The surface to be covered on Altered inheritance of mitochondria protein 19, a fungal protein, is mostly helical, a mix of aliphatic and aromatic side chains with some polar and acidic ones. The binder is a 79-residue minibinder with two helices. Every structure and binding effect described here is computed rather than measured, and may be mistaken.

Target sequence: MTTENTTQAVLDKLACSPYPSWVVSAMCAFAMPLSLRRLPGVPSFIQTPSFAAIFGGAGYVTSCGDYENGAGIATAWSITYLVLNVNKALRSKRPIPILMLTTVAGNGFIYGQKYFREYFA

Starting binder: MEQEELIRLAFELNEEIWKRMFEKMEKDLKELEEKLKMAKDGKEKEEAEHNVIKLKPKFPLLKRFYPFSKYLFPLIVLN

Computed backbone of the complex, before any changes:
Amino acid sequence: MTTENTTQAVLDKLACSPYPSWVVSAMCAFAMPLSLRRLPGVPSFIQTPSFAAIFGGAGYVTSCGDYENGAGIATAWSITYLVLNVNKALRSKRPIPILMLTTVAGNGFIYGQKYFREYFA
Amino acid sequence: MEQEELIRLAFELNEEIWKRMFEKMEKDLKELEEKLKMAKDGKEKEEAEHNVIKLKPKFPLLKRFYPFSKYLFPLIVLN
Repeated sequence: MTTENTTQAVLDKLACSPYPSWVVSAMCAFAMPLSLRRLPGVPSFIQTPSFAAIFGGAGYVTSCGDYENGAGIATAWSITYLVLNVNKALRSKRPIPILMLTTVAGNGFIYGQKYFREYFA
Repeated sequence: MEQEELIRLAFELNEEIWKRMFEKMEKDLKELEEKLKMAKDGKEKEEAEHNVIKLKPKFPLLKRFYPFSKYLFPLIVLN
């Protein structure tokens, strides 16, 4: 029986779930045609399938029950996405690249809070 | 230049996370194998073998995924 209904419990449940990583993966995959058309703020055509594969793989690792390693992969690559694309997405002032940036940042926060708490433990 | 510094930081963080993941997994596997080696009780031995069976498939998955991830990082950065 579930006895917790706290914000921390929700974040931990999401971090143990592959779905945030798979949402980001699907988002990157759907961005591939946009990237091919060279729309402003969208990651390059090489980056979009690469991130789709990485976040799909991170979700797969998490789905196999390896929550720590899946969270670590998702955190590292969320940070990499943000580093590479934050200026491009914000300068575009377009809703799609900003939404993509926000989704990846949320993904990194969810998995990062879990991973870094265990890292320092 | 500032972008280059951030990219280097991201690479170092990525490598550190992978290093920690492999170190932890090797440590856990060694501990389970030592427990199995020292187990003389059939019940303890079965429990240790079960834990090894649960942990062992995760290790090859990470070993295959890491080289894929490592080669993709420079490809992403260059583009």

Each design is compared with the parent sequence, the best binder up to that point.

The first design makes Ile7Val and Trp18Ser in the binder's first helix and Ser69Ile in its second. The starting binder has no reliable placement on the target, so the old residues have no assignable contacts. According to the structural model, the edits leave binding about the same. The variant cannot be placed either, and the parent sequence stays.

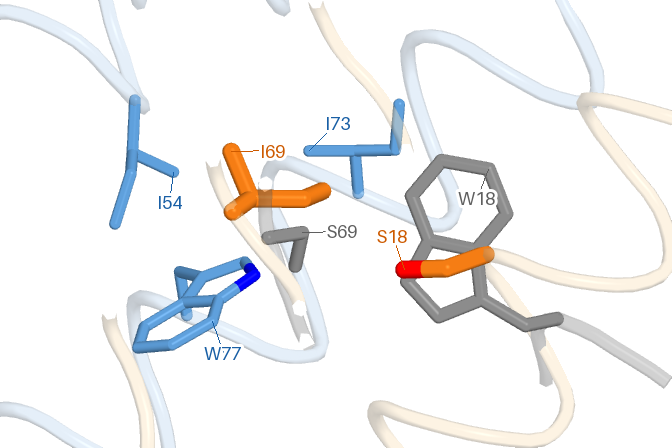
Ser69Ile and Trp18Ser near target Ile54, Ile73 and Trp77, with old side chains in gray, new ones in orange and target residues in blue. These views use one predicted model apiece and draw its polar contacts as dashes; the discussion ignores those that don't recur across predictions.

Leu13Met and Ile76His change one residue in each helix, again with no known partners. The prediction marks this as probably a worse binder. With no settled complex, there are no contacts to explain why.

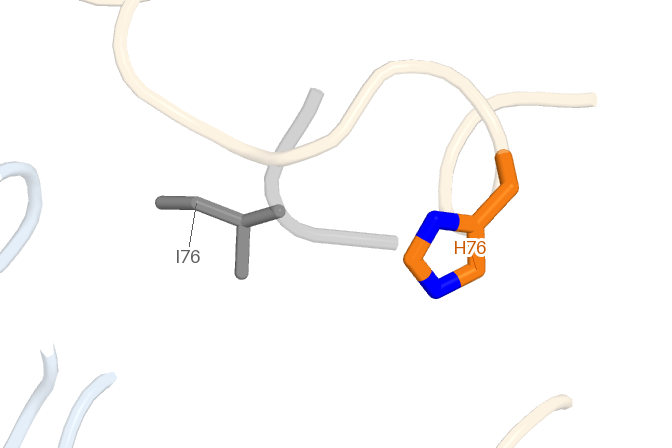
Ile76His, with the old binder laid onto the new pose and no target residue close enough to draw.

Asn14His in the first helix joins Leu72Val and Ile76Val in the second, all at positions without defined contacts. Upon these edits, the complex is predicted to form more readily, and all three are carried forward. The binder now has a definite seat. His14 lies against target Ala76 and Trp77, hydrogen bonding to Thr80 and the Ala76 backbone. Val72 meets target Ile54 and Trp77, while Val76 touches target Gln47, Trp77 and Leu84 and makes a backbone hydrogen bond to Gln47. A polar ring and two compact side chains plausibly let both helices close around the tryptophan, though no single edit can take the credit.

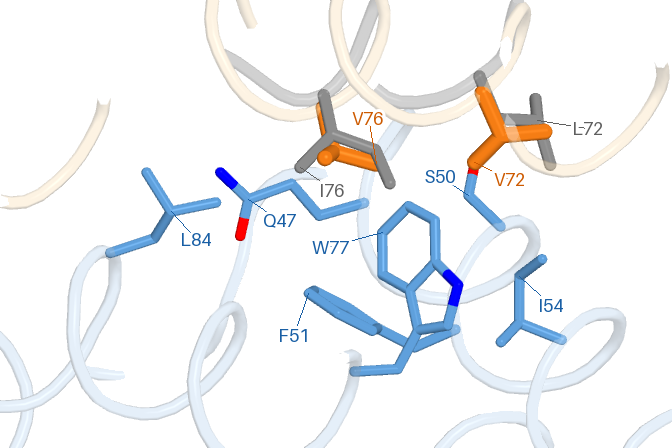
Ile76Val and Leu72Val among target Gln47, Ile54, Trp77 and Leu84.

Leu6Tyr replaces a leucine resting on target Val83, and Met21His a methionine against target Asn69 and Ile73. After these edits, the predicted affinity is much lower. The binder loses its defined placement, perhaps because a rigid ring fits poorly at one or both sites.

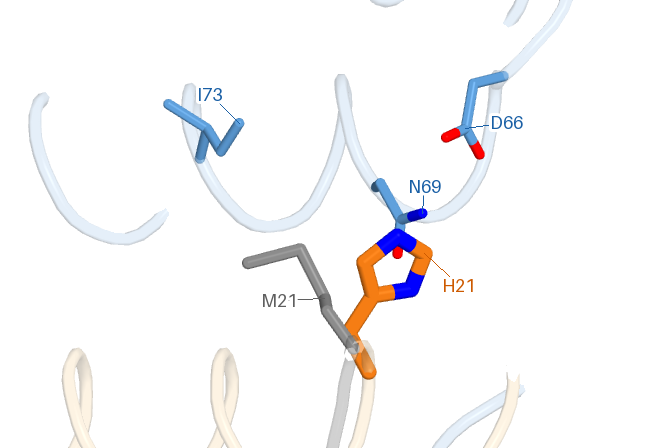
Met21His laid onto the earlier design's pose, near target Asp66, Asn69 and Ile73.

Lys58Thr and Leu61Val shorten two side chains in the second helix. The lysine touches target Asp66 and hydrogen bonds to the Gly65 backbone, and the leucine covers target Tyr60 and Val61. In the model, the pair increases binding, and both join the parent sequence. Thr58 contacts target Cys64 and hydrogen bonds to Asp66, while Val61 keeps target Tyr60. Farther off, binder Glu16 gains a hydrogen bond to target Tyr119, suggesting that the shorter residues let the whole binder settle differently.

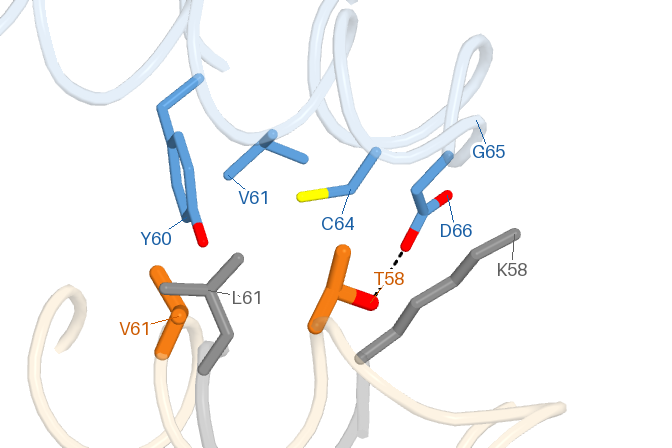
Lys58Thr and Leu61Val beside target Tyr60, Val61, Cys64 and Asp66.

Glu16Met changes the residue bonded to target Tyr119, and Trp18Ile replaces a ring lying on target Ile73. This is probably a worse binder, by the prediction. Met16 still touches the tyrosine but loses the hydrogen bond, and Ile18 makes no lasting contact. The lost reach of the tryptophan may be part of the cost.

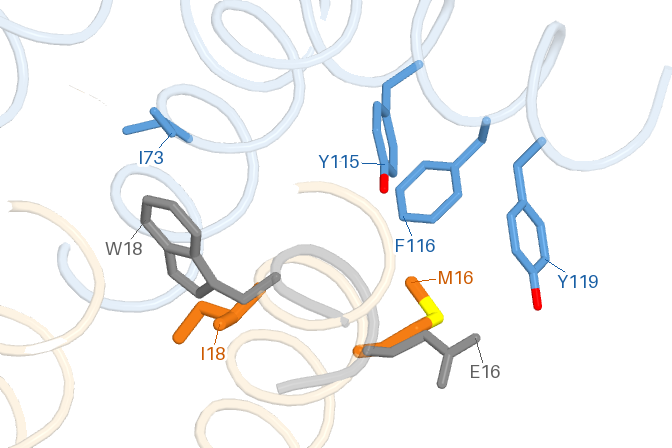
Glu16Met and Trp18Ile with target Ile73, Tyr115, Phe116 and Tyr119.

Glu16Met returns with Leu13Phe, where the leucine touches target Ala76 and Phe116, and Met21Gly, which removes the side chain over target Asn69 and Ile73. With these edits, the modelled complex forms about as readily, and none is kept. Phe13 adds target Thr75 and Ile79 to its contacts, while Met16 leaves the target and Gly21 only grazes target Asn69. Gains may offset losses, or these contacts may simply matter little.

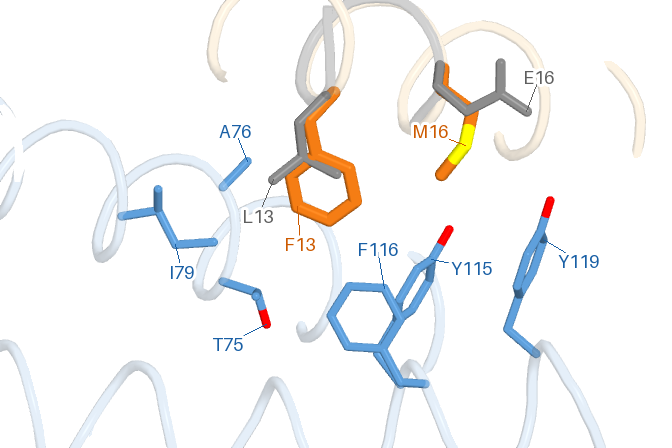
Leu13Phe and Glu16Met near target Thr75, Ala76, Ile79, Phe116 and Tyr119.

Leu6Phe alters the contact with target Val83, and His14Asp the one with target Ala76, Trp77 and Thr80. Afterward, the computed affinity is far lower. No dependable binding arrangement remains. Aspartate would put a short, charged group in largely nonpolar surroundings, a likely penalty, but the bulkier Phe6 could contribute too.

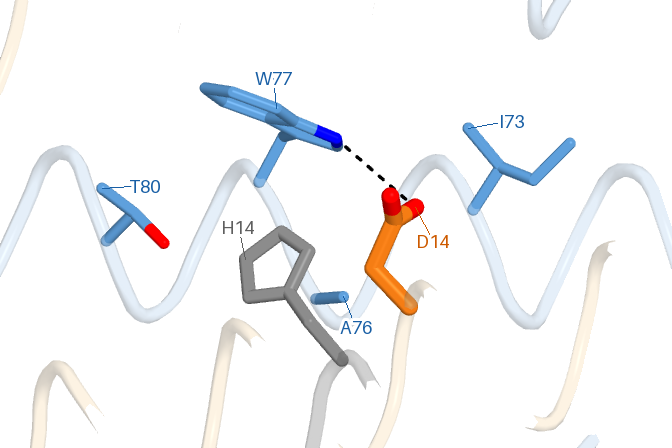
His14Asp beside target Ile73, Ala76, Trp77 and Thr80.

Leu62Ile is a lone edit to a second-helix residue touching target Val61 and Asn69. According to the structural model, it decreases binding. Isoleucine keeps both partners, and binder Ile17 takes over from Leu13 against target Ala76. The contacts do not explain the loss, although branching close to the backbone generally suits a helix less well.

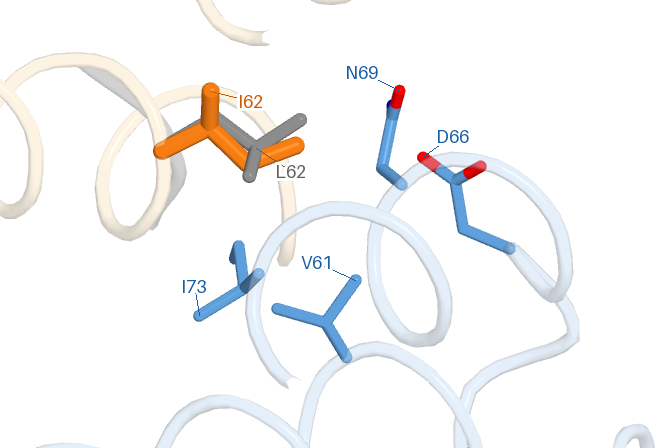
Leu62Ile with target Val61, Asp66, Asn69 and Ile73.

Met21Gly now comes alone, stripping away the side chain that meets target Asn69 and Ile73. The prediction is that this is probably a neutral change, and methionine stays. Glycine hardly reaches the target, and binder Thr58 loses its hydrogen bond, but binder Arg20 gains one to the backbone of target Glu118. The methionine's packing appears to be dispensable here.

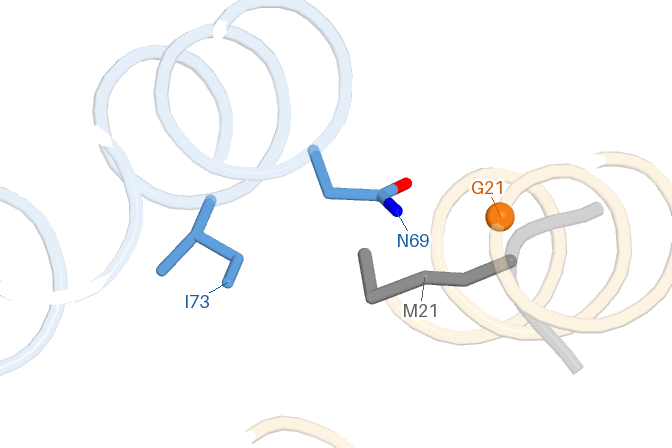
Met21Gly opposite target Asn69 and Ile73.

Phe68Tyr adds a hydroxyl to a second-helix ring that sits on target Ala53 and Ile54. Upon this edit, the complex is expected to form far less readily. The binder can no longer be placed with confidence. Neither target side chain can hydrogen bond, so the likely problem is a polar group pressed into a greasy patch with no partner or too little room.

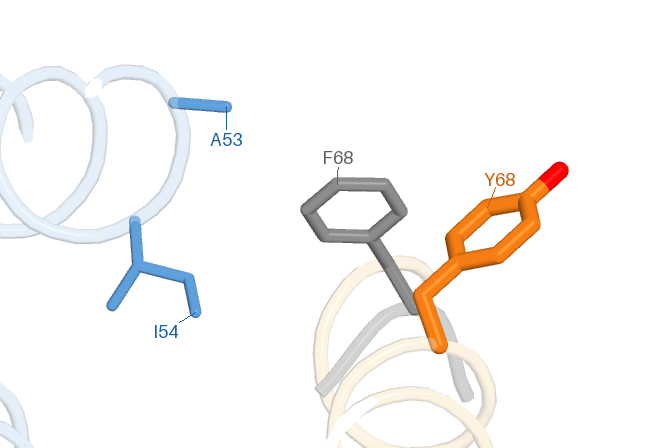
Phe68Tyr against target Ala53 and Ile54.

Gln3Arg replaces a residue hydrogen bonded to the backbone of target Val83, and Phe73Leu a ring against target Trp77 and Thr80. After the pair, the predicted affinity is much lower. Arg3 only brushes target Val83 and Leu84, and Leu73 keeps the tryptophan but loses the threonine. Either the missing bond or the thinner packing could be responsible.

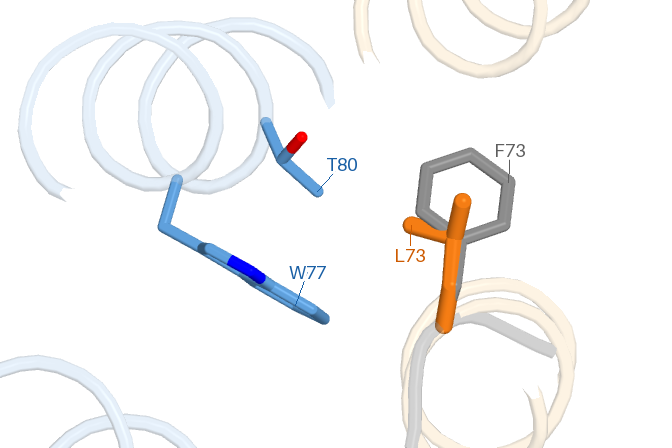
Phe73Leu next to target Trp77 and Thr80.

Arg20Phe changes an arginine that forms a salt bridge with target Glu68 and leans on Tyr119, while Val77Thr changes a valine on target Leu84. The model has these edits increasing binding, and both are kept. Phe20 and Thr77 retain those packing partners, and binder Ile17 and Val76 pick up target Ala76 and Trp77, respectively. Ring-to-ring contact may repay the lost salt bridge, though the threonine's share is unknown.

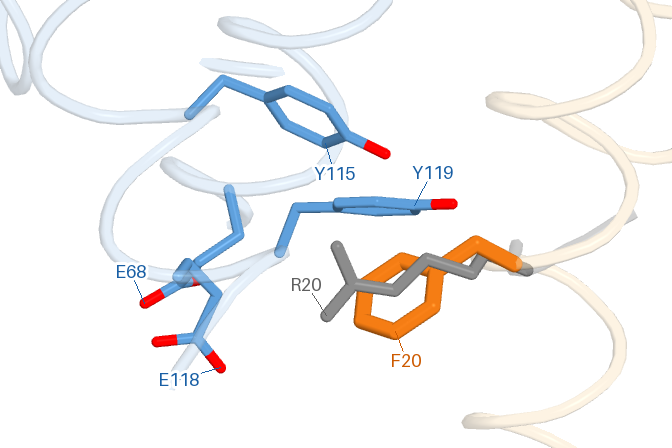
Arg20Phe among target Glu68, Tyr115, Glu118 and Tyr119.

Met25Lys edits a first-helix residue that only skims target Asp66 and Asn69. The prediction reads as probably a better binder, and it becomes the parent sequence. Lys25 forms a salt bridge with target Asp66, which gives up its hydrogen bond to binder Thr58, and binder Phe20 now also touches target Glu118. A positive charge likely suits this acidic edge better than a loosely placed nonpolar chain.

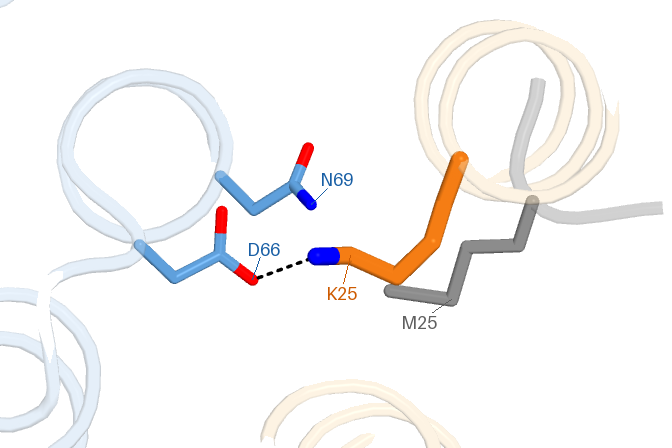
Met25Lys beside target Asp66 and Asn69.

Next come Leu6Ile, Phe20Arg and Val76Tyr. Leu6 rests on target Val83, Phe20 on target Tyr115, Glu118 and Tyr119, and Val76 among target Gln47, Phe51, Trp77 and Leu84. With all three, the modelled complex forms much less readily. No clear placement survives. Tyrosine may be too large for the valine's niche, but its effect cannot be separated from the others.

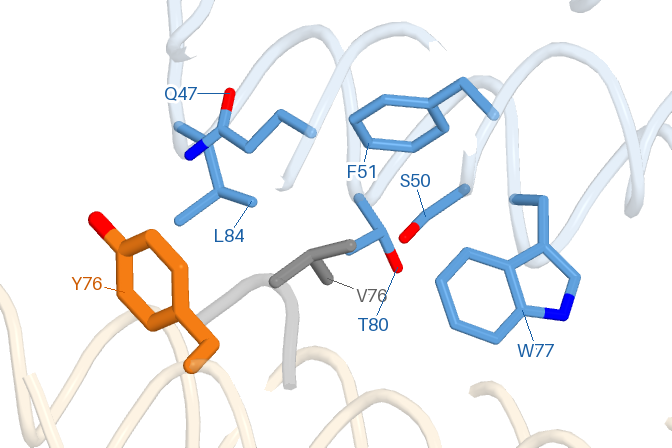
Val76Tyr laid onto the earlier design's pose, among target Gln47, Phe51, Trp77 and Leu84.

Leu6Lys puts a charged side chain at the contact with target Val83. After this edit, the expected affinity is about the same, and leucine stays. Lys6 scarcely meets the valine, and binder Gln3 loses a hydrogen bond to the backbone of target Leu84. The leucine's packing seems to add little, so earlier losses involving this position may reflect the accompanying edits or less flexible side chains.

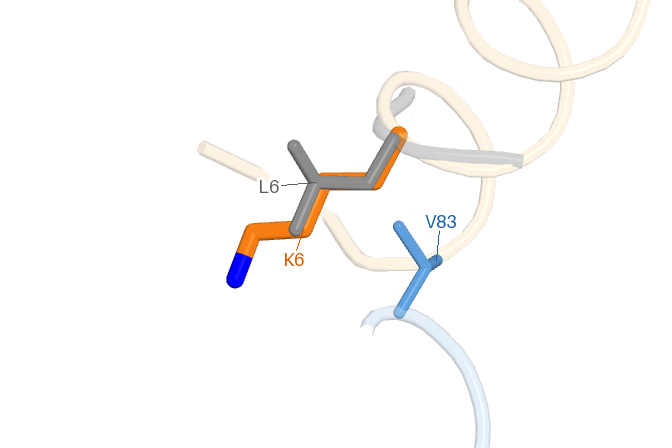
Leu6Lys near target Val83.

Phe20Ser removes the ring against target Tyr115, Glu118 and Tyr119, and Leu62Ile reshapes the contact with target Asn69. According to the structural model, binding decreases sharply. Both new residues make only glancing contact, and binder Glu16 and Met21 lose some packing too. Leu62Ile was already unfavorable alone in an earlier parent sequence, and losing the aromatic contact probably adds to the cost.

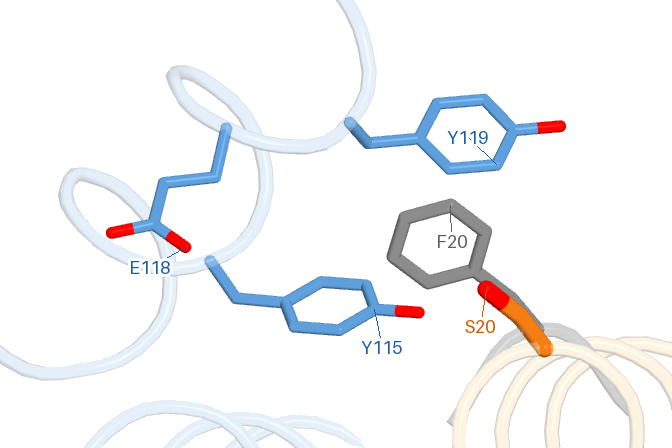
Phe20Ser opposite target Tyr115, Glu118 and Tyr119.

Leu13Lys, Thr58Gly and Leu75Asn change residues touching target Ile79, Asp66 and Ile46, respectively. The computed verdict is probably a much worse binder. It has no well-defined position on the target. Two nonpolar contacts turn polar and glycine can loosen a helix, so any of the three could be at fault.

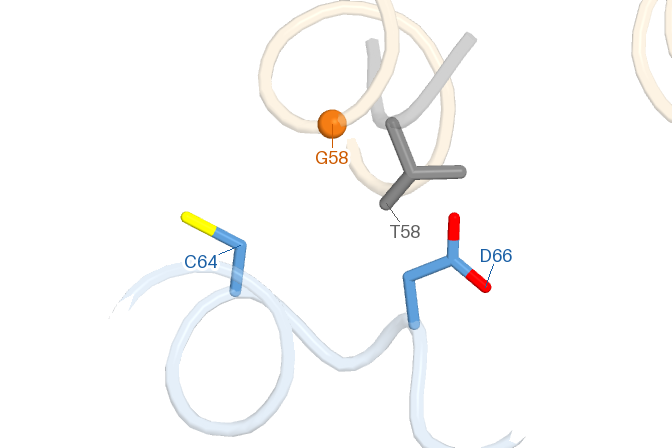
Thr58Gly beside target Cys64 and Asp66.

Thr58Lys and Thr77Met lengthen the threonines against target Asp66 and Leu84, respectively. Upon these edits, the complex is predicted to form far less readily. Lys58 finds no stable partner. Met77 still touches target Leu84, but binder Ile7 loses that contact and binder Gln3 loses its hydrogen bonds to the nearby target backbone. The methionine may crowd out the first helix, though the lysine could matter as well.

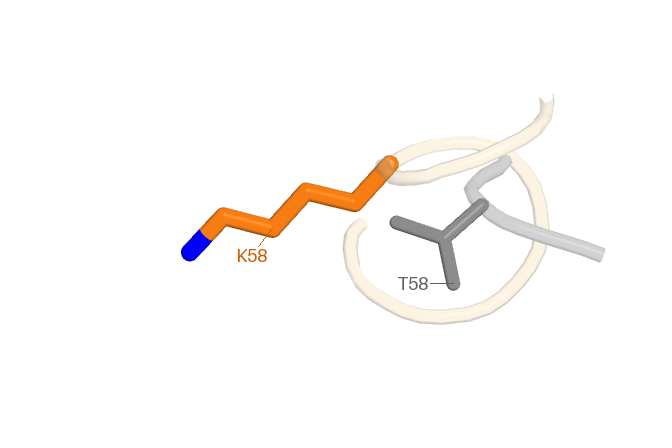
Thr58Lys, with the old binder laid onto the new pose and no target residue near enough to show.

The best design overall is the one completed by Met25Lys, which also carries Asn14His, Arg20Phe, Lys58Thr, Leu61Val, Leu72Val, Ile76Val and Val77Thr. It is predicted to bind far better than the starting binder, with a confidently modelled interface.

Final binder: MEQEELIRLAFELHEEIWKFMFEKKEKDLKELEEKLKMAKDGKEKEEAEHNVIKLKPTFPVLKRFYPFSKYVFPLVTLN

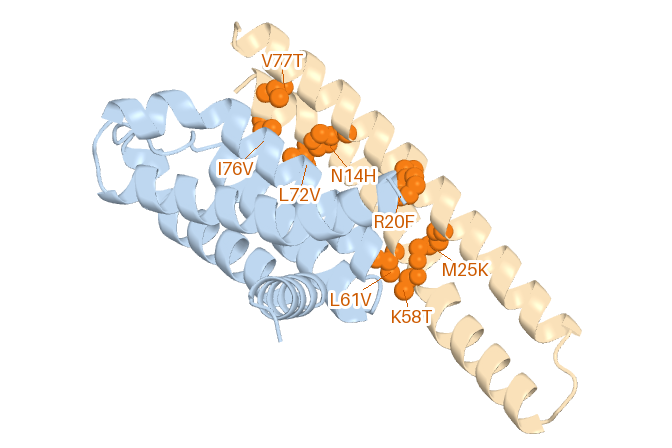
The whole final complex, with the target in pale blue, the binder in pale orange and side chains that differ from the start as orange spheres.

The predictions favor a binder whose two helices gather around target Trp77. In the best design, that means histidine at binder position 14, hydrogen bonding to target Thr80 and the Ala76 backbone, and compact valines at 72 and 76, three choices supported as a group. Nonpolar rings flank them, with binder Phe73 on target Trp77 and Thr80, and binder Phe68 on target Ala53 and Ile54.

Toward the edges, the predictions favor lysine at binder position 25 facing target Asp66, and leucine over isoleucine at 62. Combined edits also point to an aromatic ring at 20 beside target Tyr115 and Tyr119, short side chains at 58, 61 and 77, and a glutamine at 3 that reaches the target backbone. There is some freedom at binder positions 6 and 21, which tolerate lysine and glycine, respectively.

The clearest thing to avoid is a hydroxyl on the ring at binder position 68. Less certainly, since these came with other edits, the predictions also disfavor an acid at 14, a tiny side chain at 20, a ring at 76, and polar replacements for the leucines at 13 and 75.